The target is a leucine-rich repeat-containing N-terminal plant-type domain protein from Brassica; the stretch modelled here may be one domain of it. The binder is a nanobody of 126 residues. Both the structures and the binding outcomes below are computed from models of the two chains together; nothing here is measured.

Target sequence: MSYNDFERGVPPEISNCSNLEYLFIIKYNLIGNIPSSLGMLKKVRRINPSDNLLSGNIPDELGNCNSLETFTSGQNQLQGKIPPALGKLKKIQWLELFVNKLSSEILISVWQIQSLTLIIVYNNTLTGEQPVEVTELKHLERLMMFDNRFHGEIPMGLGVNRSLVAVDLIVNSFTGEIRLNLSHGQS

Starting binder sequence: QVQLQESGGGLVQAGGSLRLSCAASGNIFEINIMGWYRQAPGKERELVASINLAGRTKYADSVKGRFTISRDNAKNTVYLQMNSLKPEDTAVYYCAASRFASFDLVLSSSSFWDYWGQGTQVTVSS

Modelled complex:
């Protein structure tokens, strides 16, 4: 069966698999949007459609995936904002959206997701400032935001977050001097 | 938890070939990037090759053109085909796996790798 039999997109009918826990559809040359019907998947824990040609906006309805622990959609052509509806995800730990065409600010509801351990969004066109609430993400281990359009000052309290092991903010429009260790046990 | 089991090591003459396998078991949905490290006696462990779920690969310069990493996602197994082996390839080879999807960060930190195998000896005689 050729990949053309999918109409080269993520089939919306995947939502009929109501017991689905893992949706991994990596490197299938998929085009088109992430379907909003994925929001019907109440048991899905991990979604990873990375390394495709997916475009359009991340649907708000992903905020309805109540069991979601990781959302990884790197190496696509996704555009628009990271939906603030993702703030409804109480179990999400990983938000990995690197190498896309995402834009606009990361809105406060996303920065307030207390369960996050990884925010990996480098190589997009994201903008805006980092609110003080980012310093209150007590489980955050990695914050990779390089190669974007972020600006403003970095909140002073970020340097005291003891869970952080890696922060990378290079190639943005932040004000003030920015010198952070890229690694591995230094925060 | 994820467990990694290597196999396929052994003794081979220079110019020969070996194929290493690493099977992952347990909570395999925590695995994204897999790789091979090697450690010769008295030397630091070095990354030899890595591969992500999409099949993108990276190699150390010392093995390019001789080694091929591949992955069977249905079997949760990664392979290292080692051709044109040299005595300096003698080492313990370790399989490693990472939960992280960001392939561009593979070499940025030793803490990138969440799981390690026990290692398998490769000995290349002259």
């Amino acid at each position: 069966m050729s990949y053309n039999d999918f109409e080269r997109g993520v089939p919306p009918e995947i939502s009929n698999c109501s017991n689905l826990e893992y949706l991994f559809i990596i490197k299938y040359n998929l085009i088109g949007n992430i379907p909003s019907s994925l929001g019907m998947l109440k048991k899905v824990r991990r979604i990873n459609p990375s390394d495709n040609l997916l475009s359009g906006n991340i649907p708000d309805e992903l905020g309805n995936c109540n069991s979601l622990e990781t959302f990884t959609s790197g190496q696509n052509q996704l555009q628009g904002k990271i939906p603030p509806a993702l703030g409804k995800l109480k179990k999400i730990q990983w938000l990995e959206l690197f190498v896309n065409k995402l834009s606009s600010e990361i809105l406060i509801s996303v920065w307030q997701i207390q369960s996050l351990t990884l925010i990996i969004v480098y190589n997009n066109t994201l903008t805006g400032e980092q609110p003080v609430e980012v310093t209150e993400l007590k489980h955050l281990e990695r914050l990779m935001m390089f190669d974007n359009r972020f600006h403003g000052e970095i909140p002073m309290g970020l340097g005291v977050n003891r869970s952080l092991v890696a922060v990378d903010l290079i190639v943005n429009s932040f004000t003030g001097e920015i010198r952070l260790n890229l690694s591995h046990g230094q925060s | 938890q994820v467990q990694l089991q290597e196999s396929g090591g052994g003794l081979v003459q220079a110019g020969g070939s070996l194929r290493l396998s690493c099977a992952a078991s347990g909570n395999i949905f925590e695995i994204n990037i897999m790789g091979w490290y090697r450690q010769a006696p008295g030397k630091e462990r070095e990354l030899v090759a890595s591969i992500n779920l999409a099949g993108r690969t990276k190699y150390a310069d010392s093995v390019k053109g001789r080694f091929t990493i591949s992955r069977d996602n249905a079997k949760n197994t990664v392979y290292l085909q080692m051709n044109s082996l040299k005595p300096e390839d003698t080492a313990v080879y370790y399989c490693a796996a990472s939960r992280f999807a960001s392939f561009d960060l593979v070499l940025s930190s030793s803490s990138f790798w969440d799981y390690w195998g026990q290692g398998t000896q490769v000995t290349v005689s002259s």

Residues are numbered sequentially along each chain, so the nanobody positions do not follow an antibody numbering scheme.

The site lies across neighboring repeats of the target, where strands present a mixture of aromatic, aliphatic and charged side chains. At one end, target residues Y22 and F24 meet F29 in the binder's CDR1, while target I26, K27 and D51 meet L53 and A54 in CDR2. The long CDR3 covers the rest. Its R99 lies against target W94 and forms a salt bridge with E141, and F100 contacts L118 and R142. A101 makes a backbone hydrogen bond to E96 and touches F98. S102 and D104 both hydrogen-bond to Y122, L105 rests on M144, and S111 hydrogen-bonds to R142.

This starting binder is the first working design. Each mutant is compared with the working design of the moment and replaces it only if it is predicted to bind better.

## R99Y

Our model estimates that R99Y diminishes binding, so the working design stays as it is. In CDR3, R99 lies against the target's W94 and pairs with the acidic E141. The mutant's placement is too uncertain to show what Y99 touches instead. Tyrosine is aromatic but carries no positive charge, so the loss of the pairing with E141 is a plausible cause.

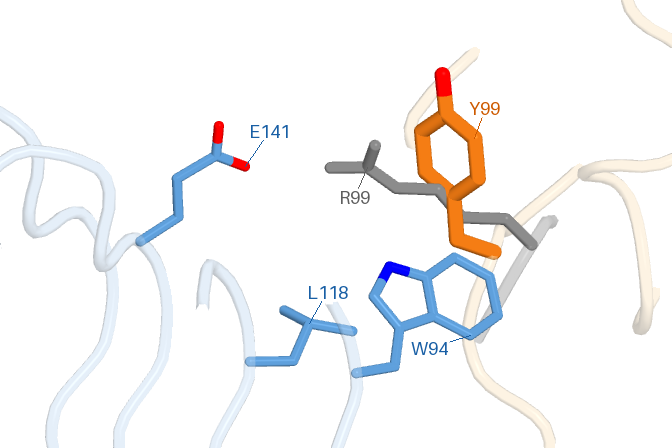
Close-up of R99Y with target residues W94, L118 and E141; the old side chain is gray, the new one orange and the target's residues blue. Throughout, dashed lines are the polar contacts of just the one model drawn; the text follows the consensus of the predictions, so the two can differ.

## L53G

Once the L53G variant is adopted, the binder is predicted to bind the target about as before, and the mutation is not carried forward. L53, in CDR2, makes a hydrophobic contact with target I26, and G53 has no side chain to replace it. The model also loses A54's backbone hydrogen bond to K27, A54's contact with D51, and the hydrogen bond between S102 and Y122. With so much lost and nothing listed as gained, the contacts do not explain the unchanged prediction.

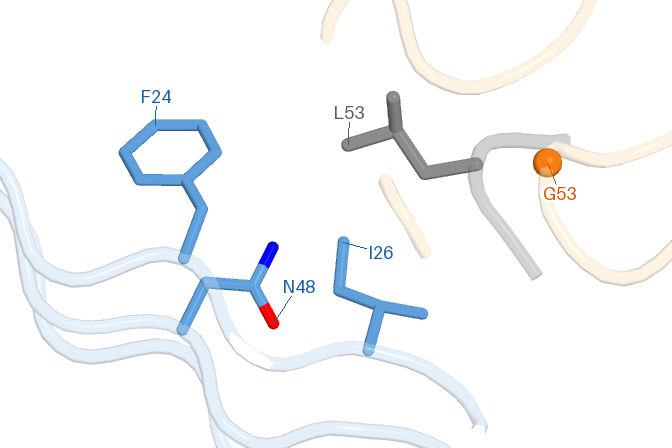
Close-up of L53G with target residues F24, I26 and N48.

## A54D

After A54D, the binder is expected to show a loss in affinity relative to the working design, which therefore remains in place. A54 is a small CDR2 residue beside target K27 and D51, with a backbone hydrogen bond to K27. No reliable contacts can be read for D54. Aspartate could attract K27, but it also brings a negative charge close to D51, and that repulsion may outweigh the attraction.

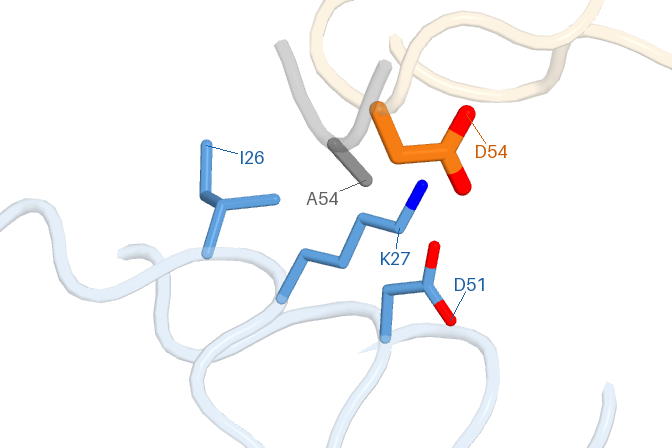
Close-up of A54D with target residues I26, K27 and D51.

## S111R

Our model estimates that S111R diminishes binding, and the mutation is dropped. S111, late in CDR3, hydrogen-bonds to the target's R142. The model does not settle on a trustworthy position for R111, so its new contacts remain unknown. The likely difficulty is charge: the mutation sets one arginine near another, where a small polar side chain had been.

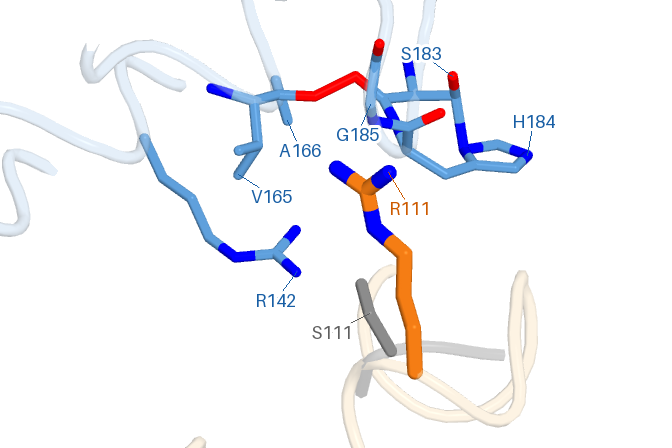
Close-up of S111R, laid onto the earlier design's pose, with target residues R142, V165, A166, S183, H184 and G185.

## F29Y + S111L

Once the F29Y + S111L variant is adopted, the binder is predicted to bind the target more loosely, so neither mutation is kept. F29 in CDR1 sits against target Y22 and F24, while S111 in CDR3 hydrogen-bonds to R142. Neither replacement is placed confidently. Leucine's side chain cannot hydrogen-bond to R142, which may contribute, but the two mutations are made together and their effects cannot be separated.

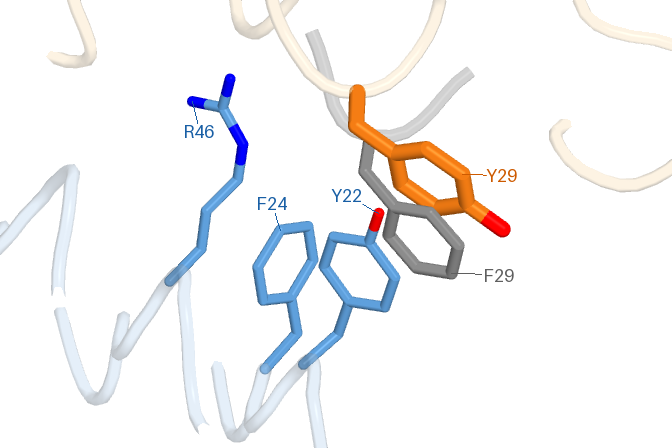
Close-up of F29Y with target residues Y22, F24 and R46.

## S109Y

After S109Y, the binder is expected to show a gain in affinity over the working design, and the mutant takes its place. S109, in CDR3, makes only slight contact with target R142. Y109 reaches M144 and hydrogen-bonds to D168. Nearby, F112 now contacts R142. There are costs too: R99 comes close to the like-charged R142, and A54 loses its backbone hydrogen bond to K27. The larger aromatic side chain probably helps by covering M144, a surface serine is too small to fill.

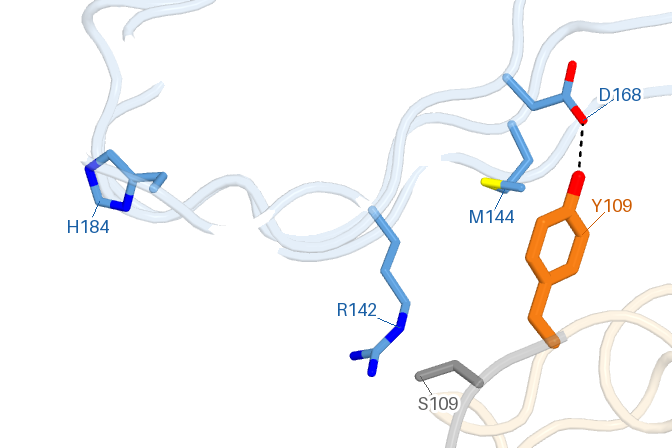
Close-up of S109Y with target residues R142, M144, D168 and H184.

## S102L + D104I

Our model estimates that S102L + D104I greatly diminishes binding, and the working design keeps both original residues. These CDR3 positions share a partner: S102 and D104 each contact and hydrogen-bond to target Y122, and S102 also touches F98. The mutant gives no dependable view of either new side chain. Leucine and isoleucine have no polar group with which to replace those hydrogen bonds, which fits the large predicted loss, though the pair does not show which change matters more.

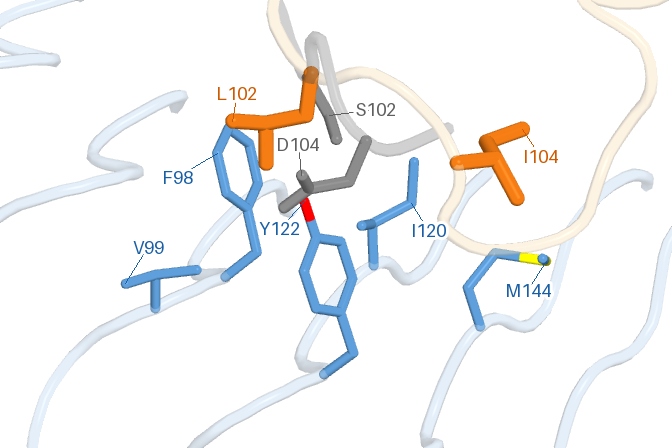
Close-up of S102L and D104I, laid onto the earlier design's pose, with target residues F98, V99, I120, Y122 and M144.

## N32D + F112W

Once the N32D + F112W variant is adopted, the binder is predicted to bind the target about as before, so the pair is not carried forward. In CDR1, N32 only grazes target N48, and D32 does the same. In CDR3, F112 contacts R142 and A166; W112 keeps R142, gives up A166 and adds I120 and M144. A54 also gains contact with I26, but Y109 loses its hydrogen bond to D168. These gains and losses may offset one another.

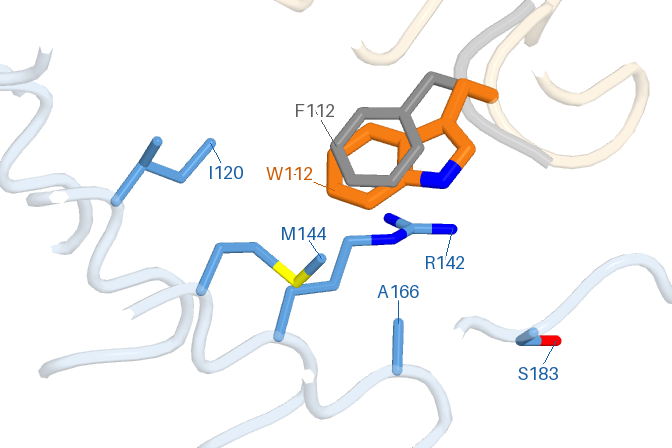
Close-up of F112W with target residues I120, R142, M144, A166 and S183.

## G55S

After G55S, the binder is expected to show parity in affinity with the working design, which is left unchanged. G55, in CDR2, has no steady contact with the target, and neither does S55. The one listed difference is at the neighboring binder residue R56, which gains a hydrogen bond to target Q75. A small mutation away from the contact surface would be expected to matter little.

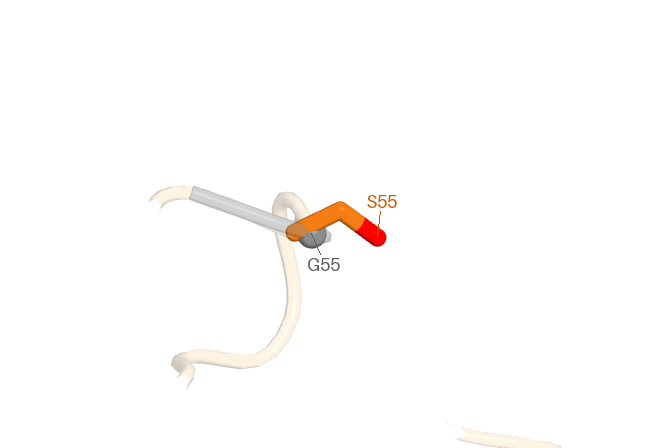
Close-up of G55S, with no target residue close enough to be drawn.

## E30S + K58Y + Y109S

Our model estimates that E30S + K58Y + Y109S greatly diminishes binding, and all three mutations are set aside. E30, in CDR1, lies at the edge of contact with target R46. K58, in CDR2, has no steady contact. Y109 covers M144 and hydrogen-bonds to D168, and Y109S restores the serine of the starting binder. The new contacts cannot be read with confidence. Losing the tyrosine's bulk over M144 is a reasonable suspect, but the other two mutations may share the blame.

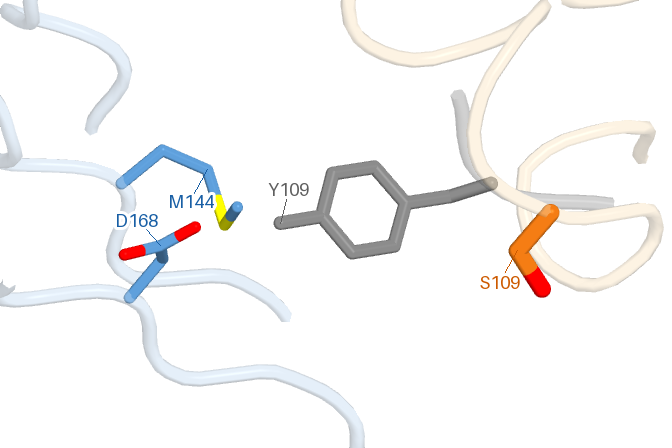
Close-up of Y109S with target residues M144 and D168.

## A54G + F112W

Once the A54G + F112W variant is adopted, the binder is predicted to bind the target more tightly, and it becomes the working design. In CDR2, A54 has only a light contact with target I26; G54 stays similarly light, near I26 and K27. In CDR3, W112 again exchanges A166 for I120 and M144 while keeping R142. F29 gains a backbone hydrogen bond to R46, and R56 now contacts K27. Lost are Y109's hydrogen bond to D168 and S111's backbone hydrogen bond to R142. Tryptophan's larger aromatic surface may help, but F112W brings no predicted gain alongside N32D, so the credit cannot be assigned to it alone.

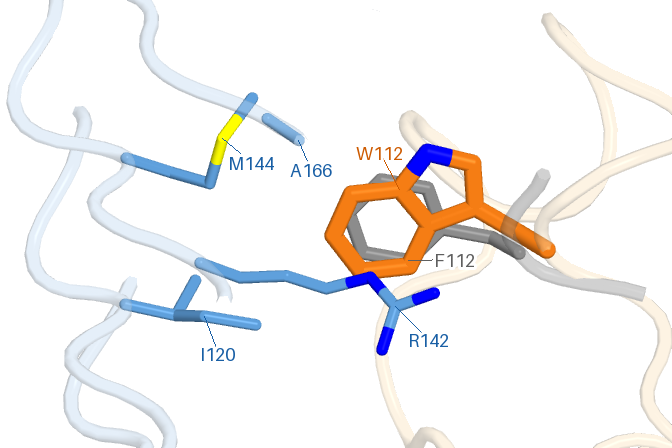
Close-up of F112W with target residues I120, R142, M144 and A166.

## R99V + S102N

After R99V + S102N, the binder is expected to show a large loss in affinity relative to the working design, which continues unchanged. R99 lies against target W94, though it is also near the like-charged R142. S102 touches F98 and Y122 and hydrogen-bonds to Y122. Neither V99 nor N102 has a reliable modelled placement. Valine, like the tyrosine tried earlier, removes the positive charge beside W94's aromatic ring, which may matter. Asparagine is still polar, so loss of polarity alone would not explain a problem at 102.

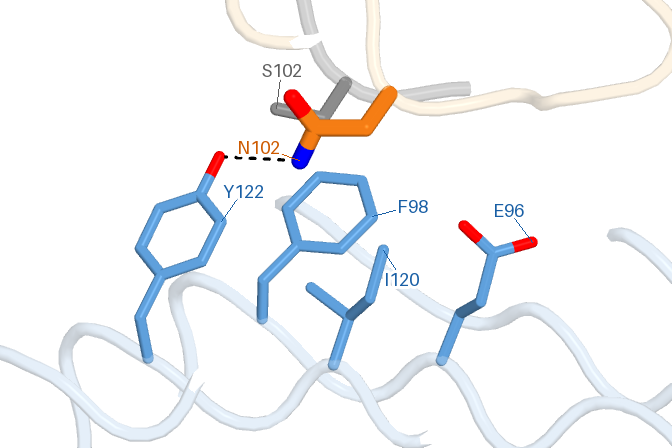
Close-up of S102N with target residues E96, F98, I120 and Y122.

## I28V + F29I + D104R

Our model estimates that I28V + F29I + D104R boosts binding, and all three mutations enter the working design. Position 28, in CDR1, has no steady target contact before or after. Beside it, F29 touches Y22 and makes a backbone hydrogen bond to R46; I29 gives up that bond but contacts both Y22 and F24. In CDR3, D104 touches and hydrogen-bonds to Y122. R104 still touches Y122, adds F146, hydrogen-bonds to N123 and forms a salt bridge with D147. Replacing an acid with a base near the acidic D147 is the clearest chemical improvement, although the three mutations are not tested apart.

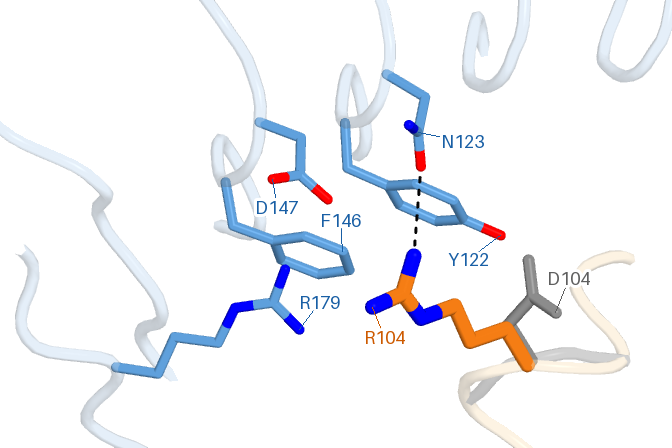
Close-up of D104R with target residues Y122, N123, F146, D147 and R179.

## N32Y

Once the N32Y variant is adopted, the binder is predicted to bind the target far more loosely, so N32 is retained. This CDR1 residue has only a slight contact with target N48. No dependable contacts emerge for Y32. Tyrosine is much larger than asparagine, and crowding is a likely cause; the similarly sized aspartate, tried with F112W, brings no predicted loss.

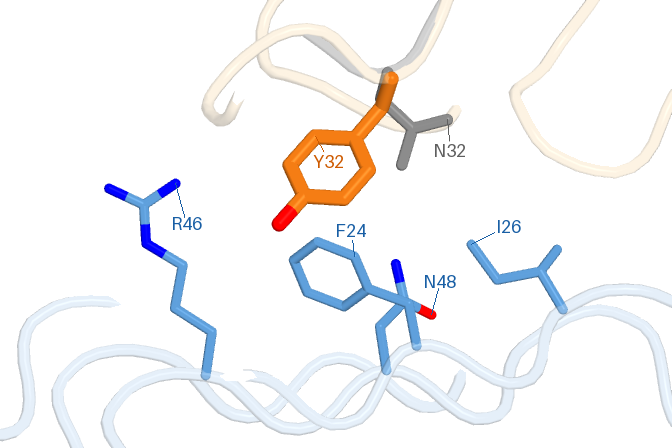
Close-up of N32Y, laid onto the earlier design's pose, with target residues F24, I26, R46 and N48.

## I29F + L53F + G54I

After I29F + L53F + G54I, the binder is expected to show a large loss in affinity relative to the working design, and none of the three is kept. I29 contacts Y22 and F24, but F29 keeps only Y22. L53 touches F24 and I26, but F53 keeps only I26. I54 gains firmer contact with I26 and K27. Elsewhere, N52 loses its hydrogen bond to D51, A101 loses its backbone hydrogen bond to E96, and R56 stops resting on K27 and instead sits near it as a like charge. Added bulk in CDR2 may disturb its surroundings, though the combination hides which mutation is responsible.

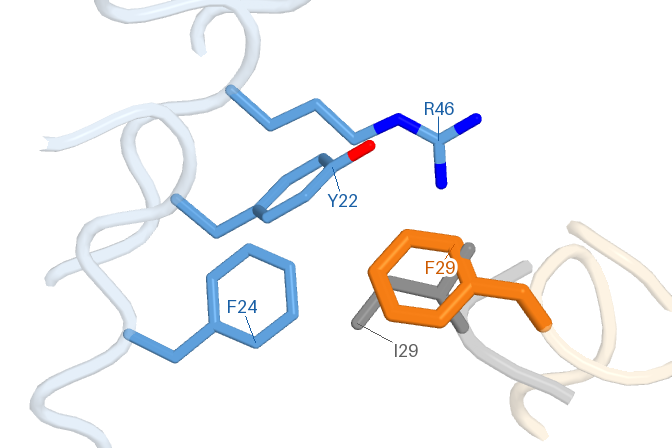
Close-up of I29F with target residues Y22, F24 and R46.

## The final design

The best design overall is the I28V + F29I + D104R mutant, which also carries S109Y, A54G and F112W from earlier steps. It is predicted to bind far better than the starting binder, and its modelled interface is confident.

Final binder sequence: QVQLQESGGGLVQAGGSLRLSCAASGNVIEINIMGWYRQAPGKERELVASINLGGRTKYADSVKGRFTISRDNAKNTVYLQMNSLKPEDTAVYYCAASRFASFRLVLSYSSWWDYWGQGTQVTVSS

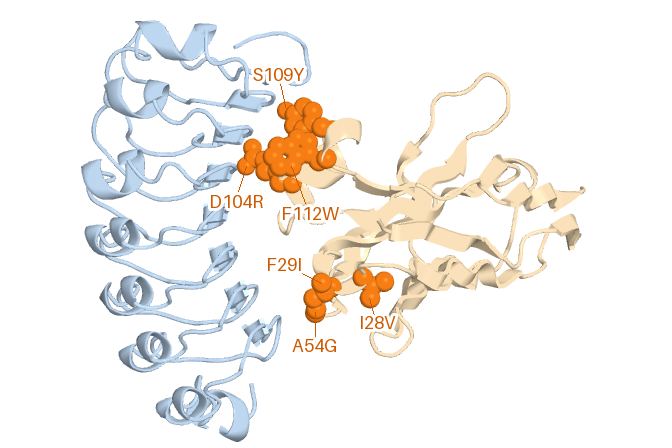
The whole final complex, with the target in pale blue, the binder in pale orange, and the side chains that differ from the start as orange spheres.

## What this target wants from a binder

The predictions favor a CDR3 that carries most of the interface. At 99, they favor arginine against target W94: tyrosine alone is predicted to weaken binding, and valine does so in a pair. At 102, serine suits F98 and Y122, while leucine and asparagine appear only in losing pairs. At 104, a basic side chain fits near N123 and D147; arginine arrives in a winning group, and isoleucine in a losing pair.

Position 109 has the cleanest support for a gain, since tyrosine is predicted to improve binding by itself. Tryptophan at 112 offers broad contact with I120, R142 and M144, but its benefit is not isolated. Serine at 111 is the safer choice beside R142, where arginine alone is predicted to hurt. F100, A101 and L105 contribute contacts to the final model but are never varied.

In CDR1, position 29 favors a hydrophobic residue facing Y22 and F24, with the choice between isoleucine and phenylalanine unsettled. Position 32 should stay small, because tyrosine there is predicted to be very costly. In CDR2, position 54 favors a small, uncharged residue: aspartate alone is predicted to weaken binding, while the evidence on glycine and isoleucine comes from combinations. L53 contacts F24 and I26 in the final model, yet its loss makes little predicted difference in the starting binder.

Overall, the predictions favor aromatic and hydrophobic cover over the middle strands, positive charge near D147, and polar contact at Y122. They advise against adding positive charge beside R142, negative charge beside D51, or bulk at position 32.